Side-chain replacements in a nanobody against a YdhG-like protein

The target is a bacterial YdhG-like domain-containing protein.

Target sequence: MGRSRNTTDWTDASVDDFIAGQPSEKVRADSRALIELMSRITGEAPRMWGPTIVGFGSYHYRYASGREGDAPLAAFSPRRPELVIYVTPEALDAETMAGLGKHRATKACVYVKQLDDVNLDVLATLVERSISVAESTYPQDRS

Starting nanobody, numbered sequentially along the chain: QVQLVESGGGLVQPGRSLRLSCAASGYTGIIGKMAWYRQAPGKQRELVASIFLSGLTNYADSVKGRFTISRDNGKNTVYLQMNSLKPEDTAVYYCNVGITGYWGQGTQVTVSS

Computed backbone of the complex, before any changes:
Amino acid sequence: MGRSRNTTDWTDASVDDFIAGQPSEKVRADSRALIELMSRITGEAPRMWGPTIVGFGSYHYRYASGREGDAPLAAFSPRRPELVIYVTPEALDAETMAGLGKHRATKACVYVKQLDDVNLDVLATLVERSISVAESTYPQDRS
Amino acid sequence: QVQLVESGGGLVQPGRSLRLSCAASGYTGIIGKMAWYRQAPGKQRELVASIFLSGLTNYADSVKGRFTISRDNGKNTVYLQMNSLKPEDTAVYYCNVGITGYWGQGTQVTVSS
């Protein structure tokens, strides 16, 4: 199995240009709403993480194997036909997900077709919980 | 220019309480996350507690049940109520706003008999 995820890194590509290039006005508007929400939660400006992920903040992880790297504390990607919100798996609890609205989820991703389908306060709580899990799991040297 | 001013540190005996405060000024917009970190001599800075605008909190295991973080959004101020203090809580406590954003100068807490 090839290794593809630990070669993803921050880029200097324009977030504005990436969003402007999305295929529909609904996707562009939803992406800007996610930028506002995630910037507010993290206090960080959006940056491109690889070619298609908009990320906010950074944390360093180290697995038990000794493998380590960096990742965004909050992130999303417009991936037709859905928006992908990246979360830590431990943030996905049944009560939160039941209140979120229309979605599907995998271990680390929540997929929504449009933000009109979800409760944005619940989505914000999910993102906050995901950040808390990441920082608790991987204590950061912030000095 | 954002400034964070911590207060409330000091020297106390084990079992006593302290309340730390940190006021943020000059921050533009809504502060989404506020936190307290601490650094003991010879150790790395560690998260003590954090609080989001929603009221969601997170605590280090070593302080759960003894420390309470709270915030006053009207004053952009975060507090840390530290009860049942132990010598191992001795550290410089730092206020933090945002993820990598702004830090105070720190306030010393010393717990010693």
């Amino acid at each position: 199995m090839g290794r593809s995820r630990n070669t993803t890194d921050w880029t200097d590509a324009s977030v504005d240009d990436f969003i402007a290039g999305q295929p529909s006005e609904k996707v562009r508007a939803d992406s800007r709403a996610l930028i506002e929400l995630m910037s507010r939660i993290t206090g960080e400006a959006p940056r491109m993480w690889g070619p298609t992920i908009v990320g906010f903040g950074s944390y360093h992880y180290r697995y038990a194997s000794g493998r380590e790297g960096d990742a965004p504390l909050a992130a999303f990607s417009p991936r037709r036909p859905e928006l992908v919100i990246y979360v830590t798996p431990e943030a996905l609890d049944a009560e939160t997900m039941a209140g979120l609205g229309k979605h599907r989820a995998t271990k680390a991703c929540v997929y929504v077709k449009q933000l009109d389908d979800v409760n944005l306060d619940v989505l914000a709580t999910l993102v906050e919980r995901s950040i808390s899990v990441a920082e608790s799991t991987y204590p950061q040297d912030r000095s | 220019q954002v400034q964070l001013v911590e207060s409330g540190g000091g020297l106390v005996q084990p079992g006593r309480s302290l309340r730390l405060s940190c006021a943020a000024s000059g921050y533009t917009g809504i502060i989404g996350k506020m936190a307290w970190y601490r650094q003991a001599p010879g150790k790395q800075r560690e998260l003590v507690a954090s609080i989001f605008l929603s009221g969601l909190t997170n605590y280090a295991d070593s302080v759960k049940g003894r420390f309470t973080i709270s915030r006053d959004n009207g004053k952009n101020t975060v507090y840390l109520q530290m009860n049942s203090l132990k010598p191992e809580d001795t550290a410089v406590y730092y206020c933090n706003v945002g993820i990598t954003g702004y830090w105070g100068q720190g306030t010393q807490v010393t717990v010693s008999s």

Every structure and binding outcome here is a computer prediction, not a measurement.

1. How would you characterise the impact of Leu56→Ile, in the binder's CDR2, on the bound state? Result: The bound state is predicted to be stabilised. Leu56 lies against the target's helical Glu128 and Arg129, whereas isoleucine meets Thr125, and binder Asn58 loses its contact with target Ser132. Branching nearer the backbone may suit this helix surface, though the contacts alone do not explain the gain. This candidate becomes the template, the best design so far, on which the next replacement is made.

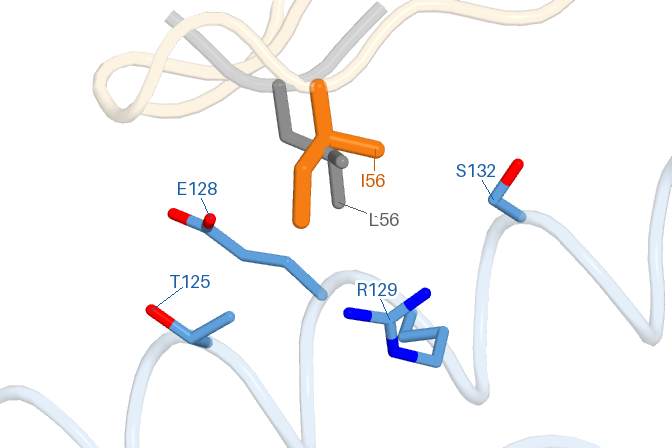
Leu56→Ile beside target Thr125, Glu128, Arg129 and Ser132, with the old side chain gray, the new one orange and target residues blue. Here and below, any dashes link polar atoms that lie close in one sampled model; only those that persist from model to model count as bonds in the text.

2. Predict the consequence of Gly32→Val, in CDR1, for target engagement. Result: Probably much weaker engagement. Gly32 forms a backbone-to-backbone hydrogen bond with target Arg40, and with valine the model finds no reliable bound arrangement. Having no side chain, glycine may allow a close approach or a loop shape that valine hinders. The template keeps Gly32.

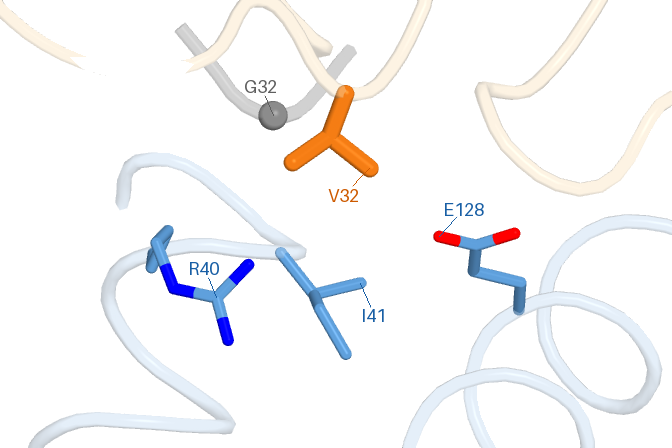
Gly32→Val with target Arg40, Ile41 and Glu128.

3. Phe52→Tyr in CDR2: keep or toss, binding-wise? Result: Toss; predicted binding worsens sharply. Phe52 nestles against target Ile41, Glu128 and Ile131, but the tyrosine candidate cannot be placed on the target with confidence. The only addition is a hydroxyl, which suggests that this largely hydrophobic patch lacks either room or a hydrogen-bonding partner for it.

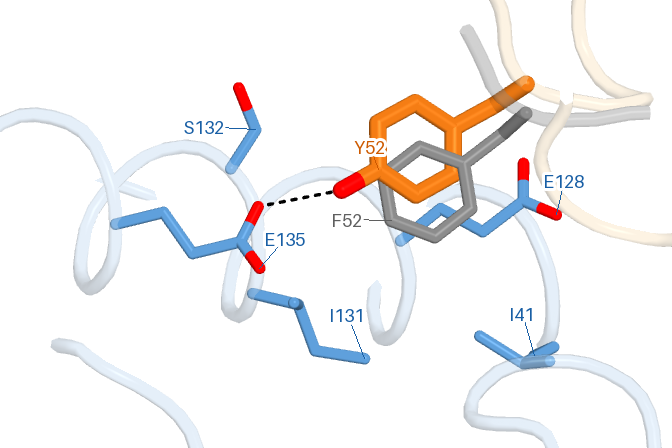
Phe52→Tyr among target Ile41, Glu128, Ile131, Ser132 and Glu135.

4. If we make Gly101→Ser in CDR3, do we lose affinity? Result: No, we are predicted to gain it. Gly101 only grazes target Glu44, and serine lightly brushes both Gly43 and Glu44. Binder Arg45 and Thr100 gain contact with target Arg142, although Thr100 gives up a hydrogen bond to Glu44. Serine may help by steadying CDR3 and offering a hydroxyl to the polar target loop. Ser101 joins Ile56 in the template.

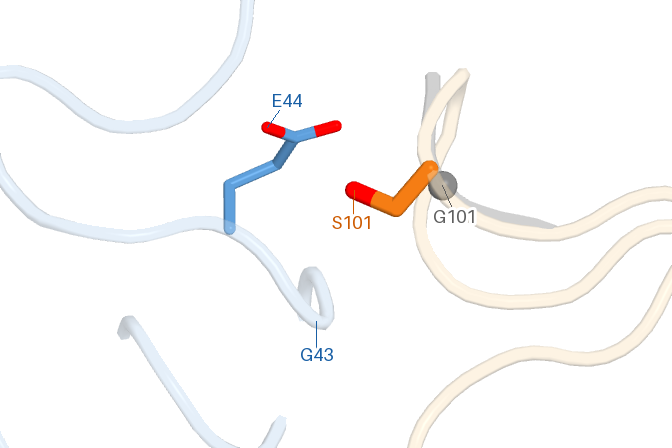
Gly101→Ser next to target Gly43 and Glu44.

5. For the Ile30→Thr candidate, in CDR1, indicate the direction of any change in binding to the target. Result: No directional change is predicted. Isoleucine and threonine both rest against target Arg40. Threonine is smaller and more polar but branches in the same way, so this contact seems not to need a fully hydrophobic side chain. The template retains Ile30.

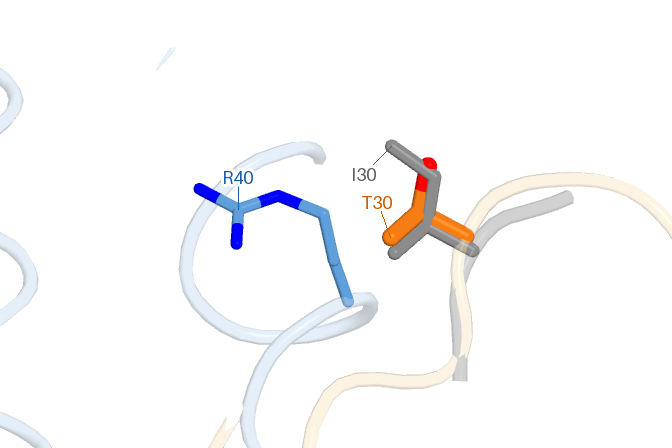
Ile30→Thr beside target Arg40.

6. What happens to binding in the Gly32→Phe candidate, in CDR1? Result: It likely goes down steeply. The ring lies against target Arg40 and Ile41, but the backbone hydrogen bond to Arg40 disappears. Binder Ile30 loses Arg40, Phe52 loses Ile41, and Thr100 loses Arg142. CDR2 picks up contacts with target Glu128 and Ser132, which apparently do not compensate. As with valine, a side chain here seems to disturb a close fit, and Gly32 stays.

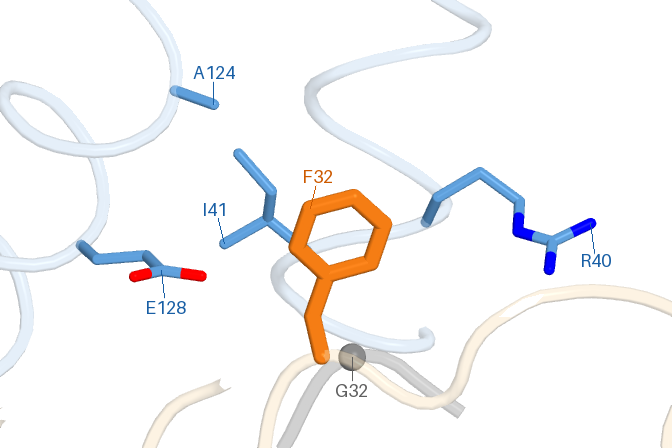
Gly32→Phe with target Arg40, Ile41, Ala124 and Glu128.

7. How would you characterise the impact of Gly98→Asn, in CDR3, on the bound state? Result: The bound state is predicted to be severely destabilised. Gly98 only skims target Thr42, Gly43 and Glu44, yet asparagine leaves the model without a credible complex. A residue with little contact can still matter, perhaps here by letting CDR3 bend or lie close to the target. The template is unchanged.

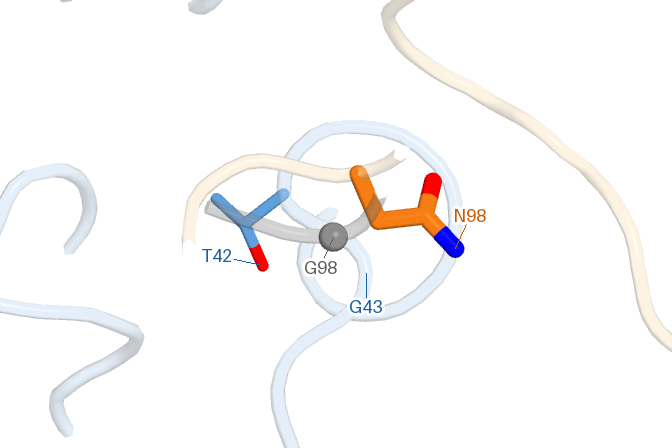
Gly98→Asn near target Thr42 and Gly43.

8. Predict the consequence of Ile99→Gln, in CDR3, for target engagement. Result: Probably far weaker engagement. Ile99 sits against target Glu44 and the strand residue Leu73. Glutamine keeps these neighbours, reaches target Gly57 and Ser58, and makes hydrogen bonds involving Glu44 and the Ser58 backbone. Meanwhile, binder framework residues Gln44 and Arg45 lose their hydrogen bonds to target Asp141 and Ser143, respectively. The new polar contacts seem a poor exchange for these bonds and a hydrophobic fit against Leu73, so Ile99 remains.

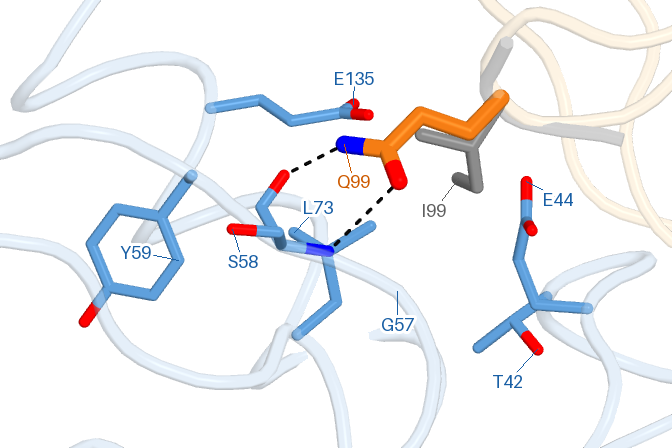
Ile99→Gln among target Thr42, Glu44, Gly57, Ser58, Tyr59, Leu73 and Glu135.

9. Thr100→Ser in CDR3: keep or toss, binding-wise? Result: Either; predicted binding is essentially unaffected. Both residues hydrogen-bond to target Glu44 through the backbone, while only threonine leans on target Arg142. That contact, and the methyl group that serine lacks, appear to contribute little. With nothing gained, the template keeps Thr100.

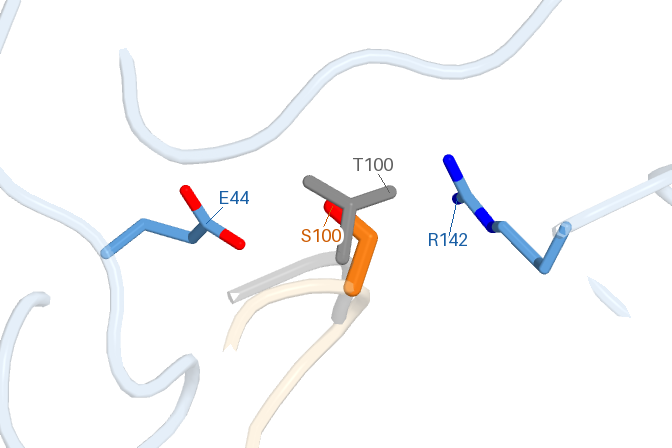
Thr100→Ser with target Glu44 and Arg142.

10. If we make Ile30→Tyr in CDR1, do we lose affinity? Result: Yes, predicted affinity falls. Tyrosine still contacts target Arg40. Binder Lys33 even gains a backbone hydrogen bond with target Ile41, and Ile56 gains contact with Glu128, so the contacts do not account for the decline. Since threonine is tolerated, the position may prefer a compact side chain to a large ring. Ile30 stays.

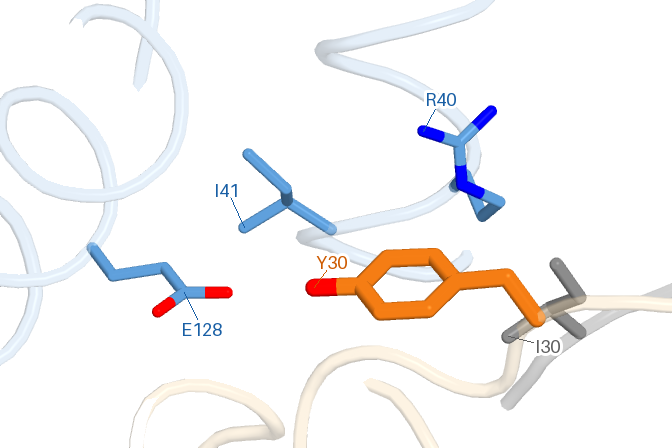
Ile30→Tyr beside target Arg40, Ile41 and Glu128.

11. For the Gly98→Ser candidate, in CDR3, indicate the direction of any change in binding to the target. Result: Downward; binding is expected to deteriorate greatly. Serine keeps glycine's faint contact with target Thr42 and Gly43, but not with Glu44. Farther away, binder Ile30 and Gly32 lose their hold on target Arg40, and Arg45 loses its backbone hydrogen bond to Ser143. Taken with asparagine, this suggests that even a small side chain here unsettles how the whole nanobody sits. The template keeps Gly98.

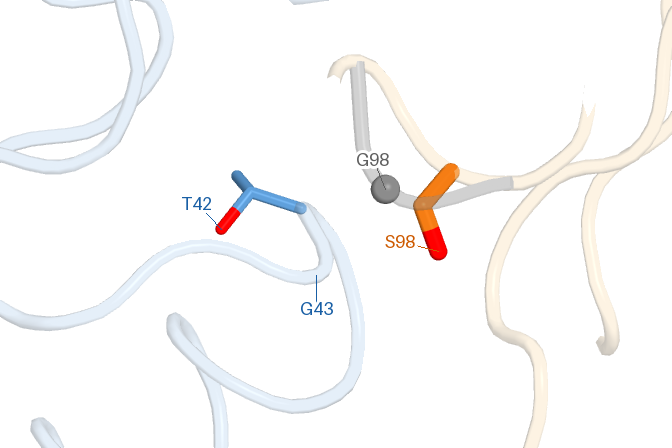
Gly98→Ser near target Thr42 and Gly43.

12. What happens to binding in the Lys33→Arg candidate, in CDR1? Result: It likely goes up. Lysine and arginine both form a salt bridge with Glu135 on a target helix, and no other contact changes. Arginine's longer reach and flat guanidinium group may pair better with the carboxylate. Arg33 is carried forward in the template alongside Ile56 and Ser101.

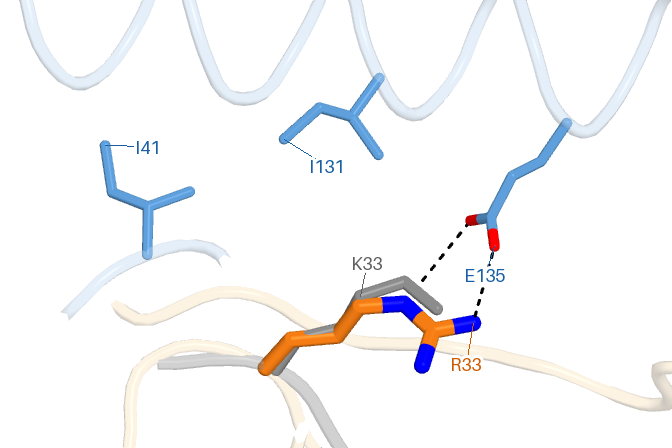
Lys33→Arg with target Ile41, Ile131 and Glu135.

13. How would you characterise the impact of Leu53→Phe, in CDR2, on the bound state? Result: The bound state is predicted to be practically unaltered. Leucine makes glancing contact with target Arg40 and Glu128, and phenylalanine with Glu128 alone. Binder Ile56 and Asn58 pick up contacts with target Thr125 and Ser132, with no clear benefit. The position probably lies at the rim of the interface, where a ring has room but little to do. Leu53 remains.

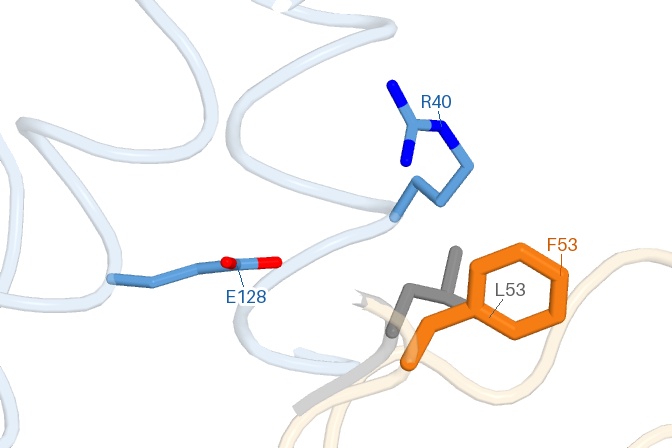
Leu53→Phe near target Arg40 and Glu128.

14. Predict the consequence of Gly32→Ile, in CDR1, for target engagement. Result: Probably weaker engagement. Isoleucine presses against target Arg40 and Ile41, but glycine's backbone hydrogen bond to Arg40 is lost, as is binder Ile30's contact with that residue. The contacts do not show why the penalty is milder than with valine or phenylalanine. All three fit the inference that a side chain obstructs the backbone's approach, and the template keeps Gly32.

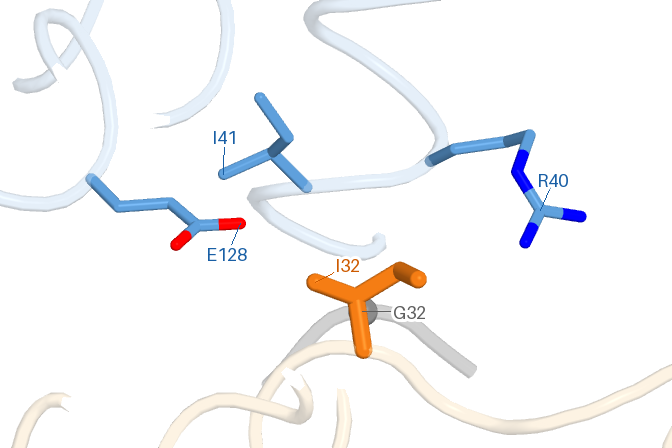
Gly32→Ile with target Arg40, Ile41 and Glu128.

15. Ser101→Asn in CDR3: keep or toss, binding-wise? Result: Either; binding is expected to stay about level. In the current template's model, Ser101 hydrogen-bonds to target Glu44 and to the backbone of Gly43. Asparagine preserves only the Gly43 bond, and binder Thr100 loses its backbone hydrogen bond to Glu44. A small polar residue that can reach Gly43 may therefore be enough. Ser101 is retained.

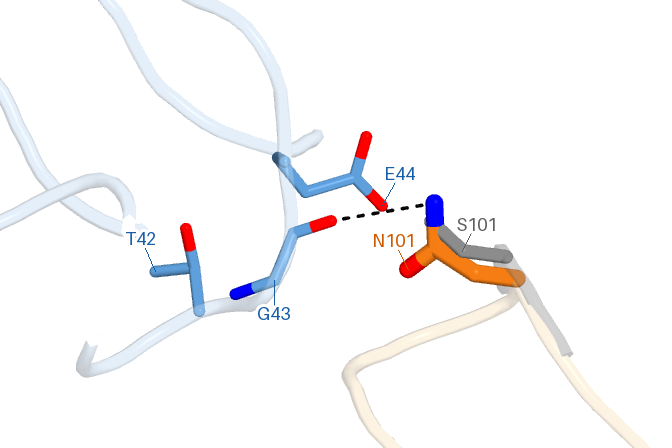
Ser101→Asn next to target Thr42, Gly43 and Glu44.

16. If we make Arg33→Leu in CDR1, do we lose affinity? Result: Yes, predicted affinity falls dramatically. Leucine cannot reproduce arginine's salt bridge with target Glu135, and no trustworthy binding geometry emerges. Since lysine and arginine both support a modelled complex, the positive charge is probably what this position needs most. The template keeps Arg33.

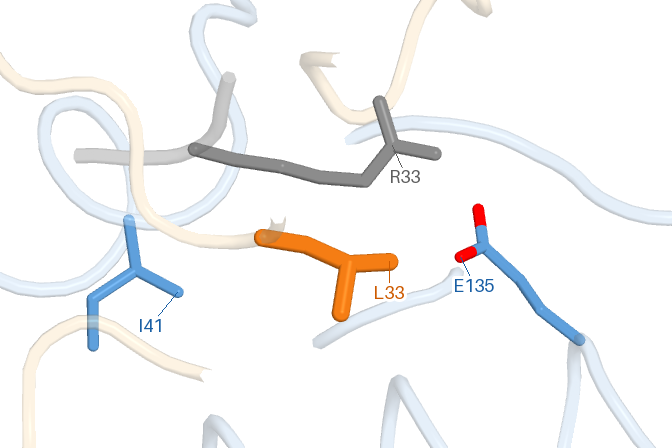
Arg33→Leu with target Ile41 and Glu135.

17. For the Ser50→Asp candidate, in CDR2, indicate the direction of any change in binding to the target. Result: Downward; predicted binding deteriorates badly. Ser50 is only just in contact with target Glu135, and with aspartate the model cannot settle on a convincing complex. A negative charge here could repel Glu135 or compete with it for binder Arg33. Ser50 stays.

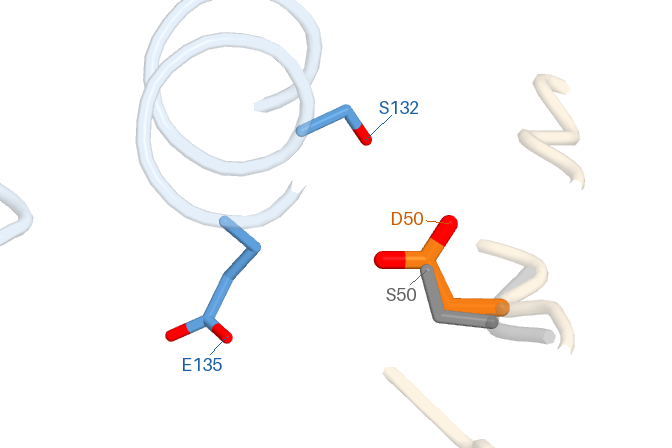
Ser50→Asp near target Ser132 and Glu135.

The best design overall combines Leu56→Ile, Gly101→Ser and Lys33→Arg. It is predicted to bind far better than the starting nanobody, and its interface is modelled with confidence.

Final sequence: QVQLVESGGGLVQPGRSLRLSCAASGYTGIIGRMAWYRQAPGKQRELVASIFLSGITNYADSVKGRFTISRDNGKNTVYLQMNSLKPEDTAVYYCNVGITSYWGQGTQVTVSS

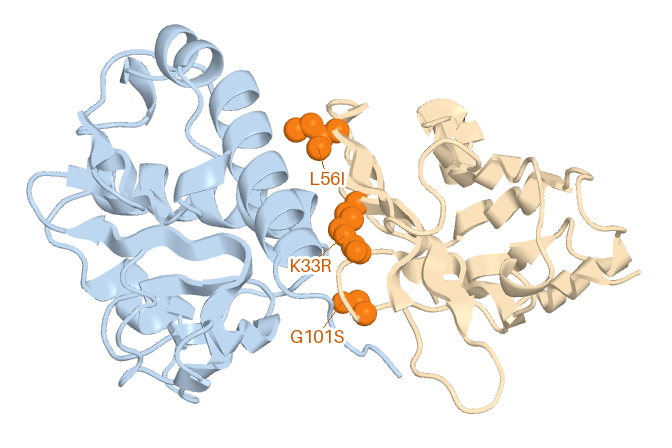
The whole final complex, with the target pale blue, the binder pale orange and the side chains that differ from the start as orange spheres.

What does this target want from a binder? Along its helices, the predictions favor a positive charge at binder position 33, preferably arginine, to pair with target Glu135. They also favor phenylalanine at 52 against target Ile41 and Ile131, and isoleucine over leucine at 56. Along the target's Thr42 to Glu44 stretch, they favor hydrophobic Ile99 reaching toward Leu73, followed by small polar residues at 100 and 101. Glycine is preferred at 32, whose backbone meets target Arg40, and at 98.

Other modelled supports are untested by replacement: binder Ser54 and Asn58 hydrogen-bond to target Glu128 and Ser136, while framework Tyr37, Gln44, Arg45 and Trp103 hold the target's Asp141 to Ser143 tail. There is some latitude for threonine at 30 and phenylalanine at 53. The predictions argue against side chains at 32 or 98, a large ring at 30, an uncharged residue at 33, an acid at 50, a hydroxyl on the ring at 52 and a polar amide at 99.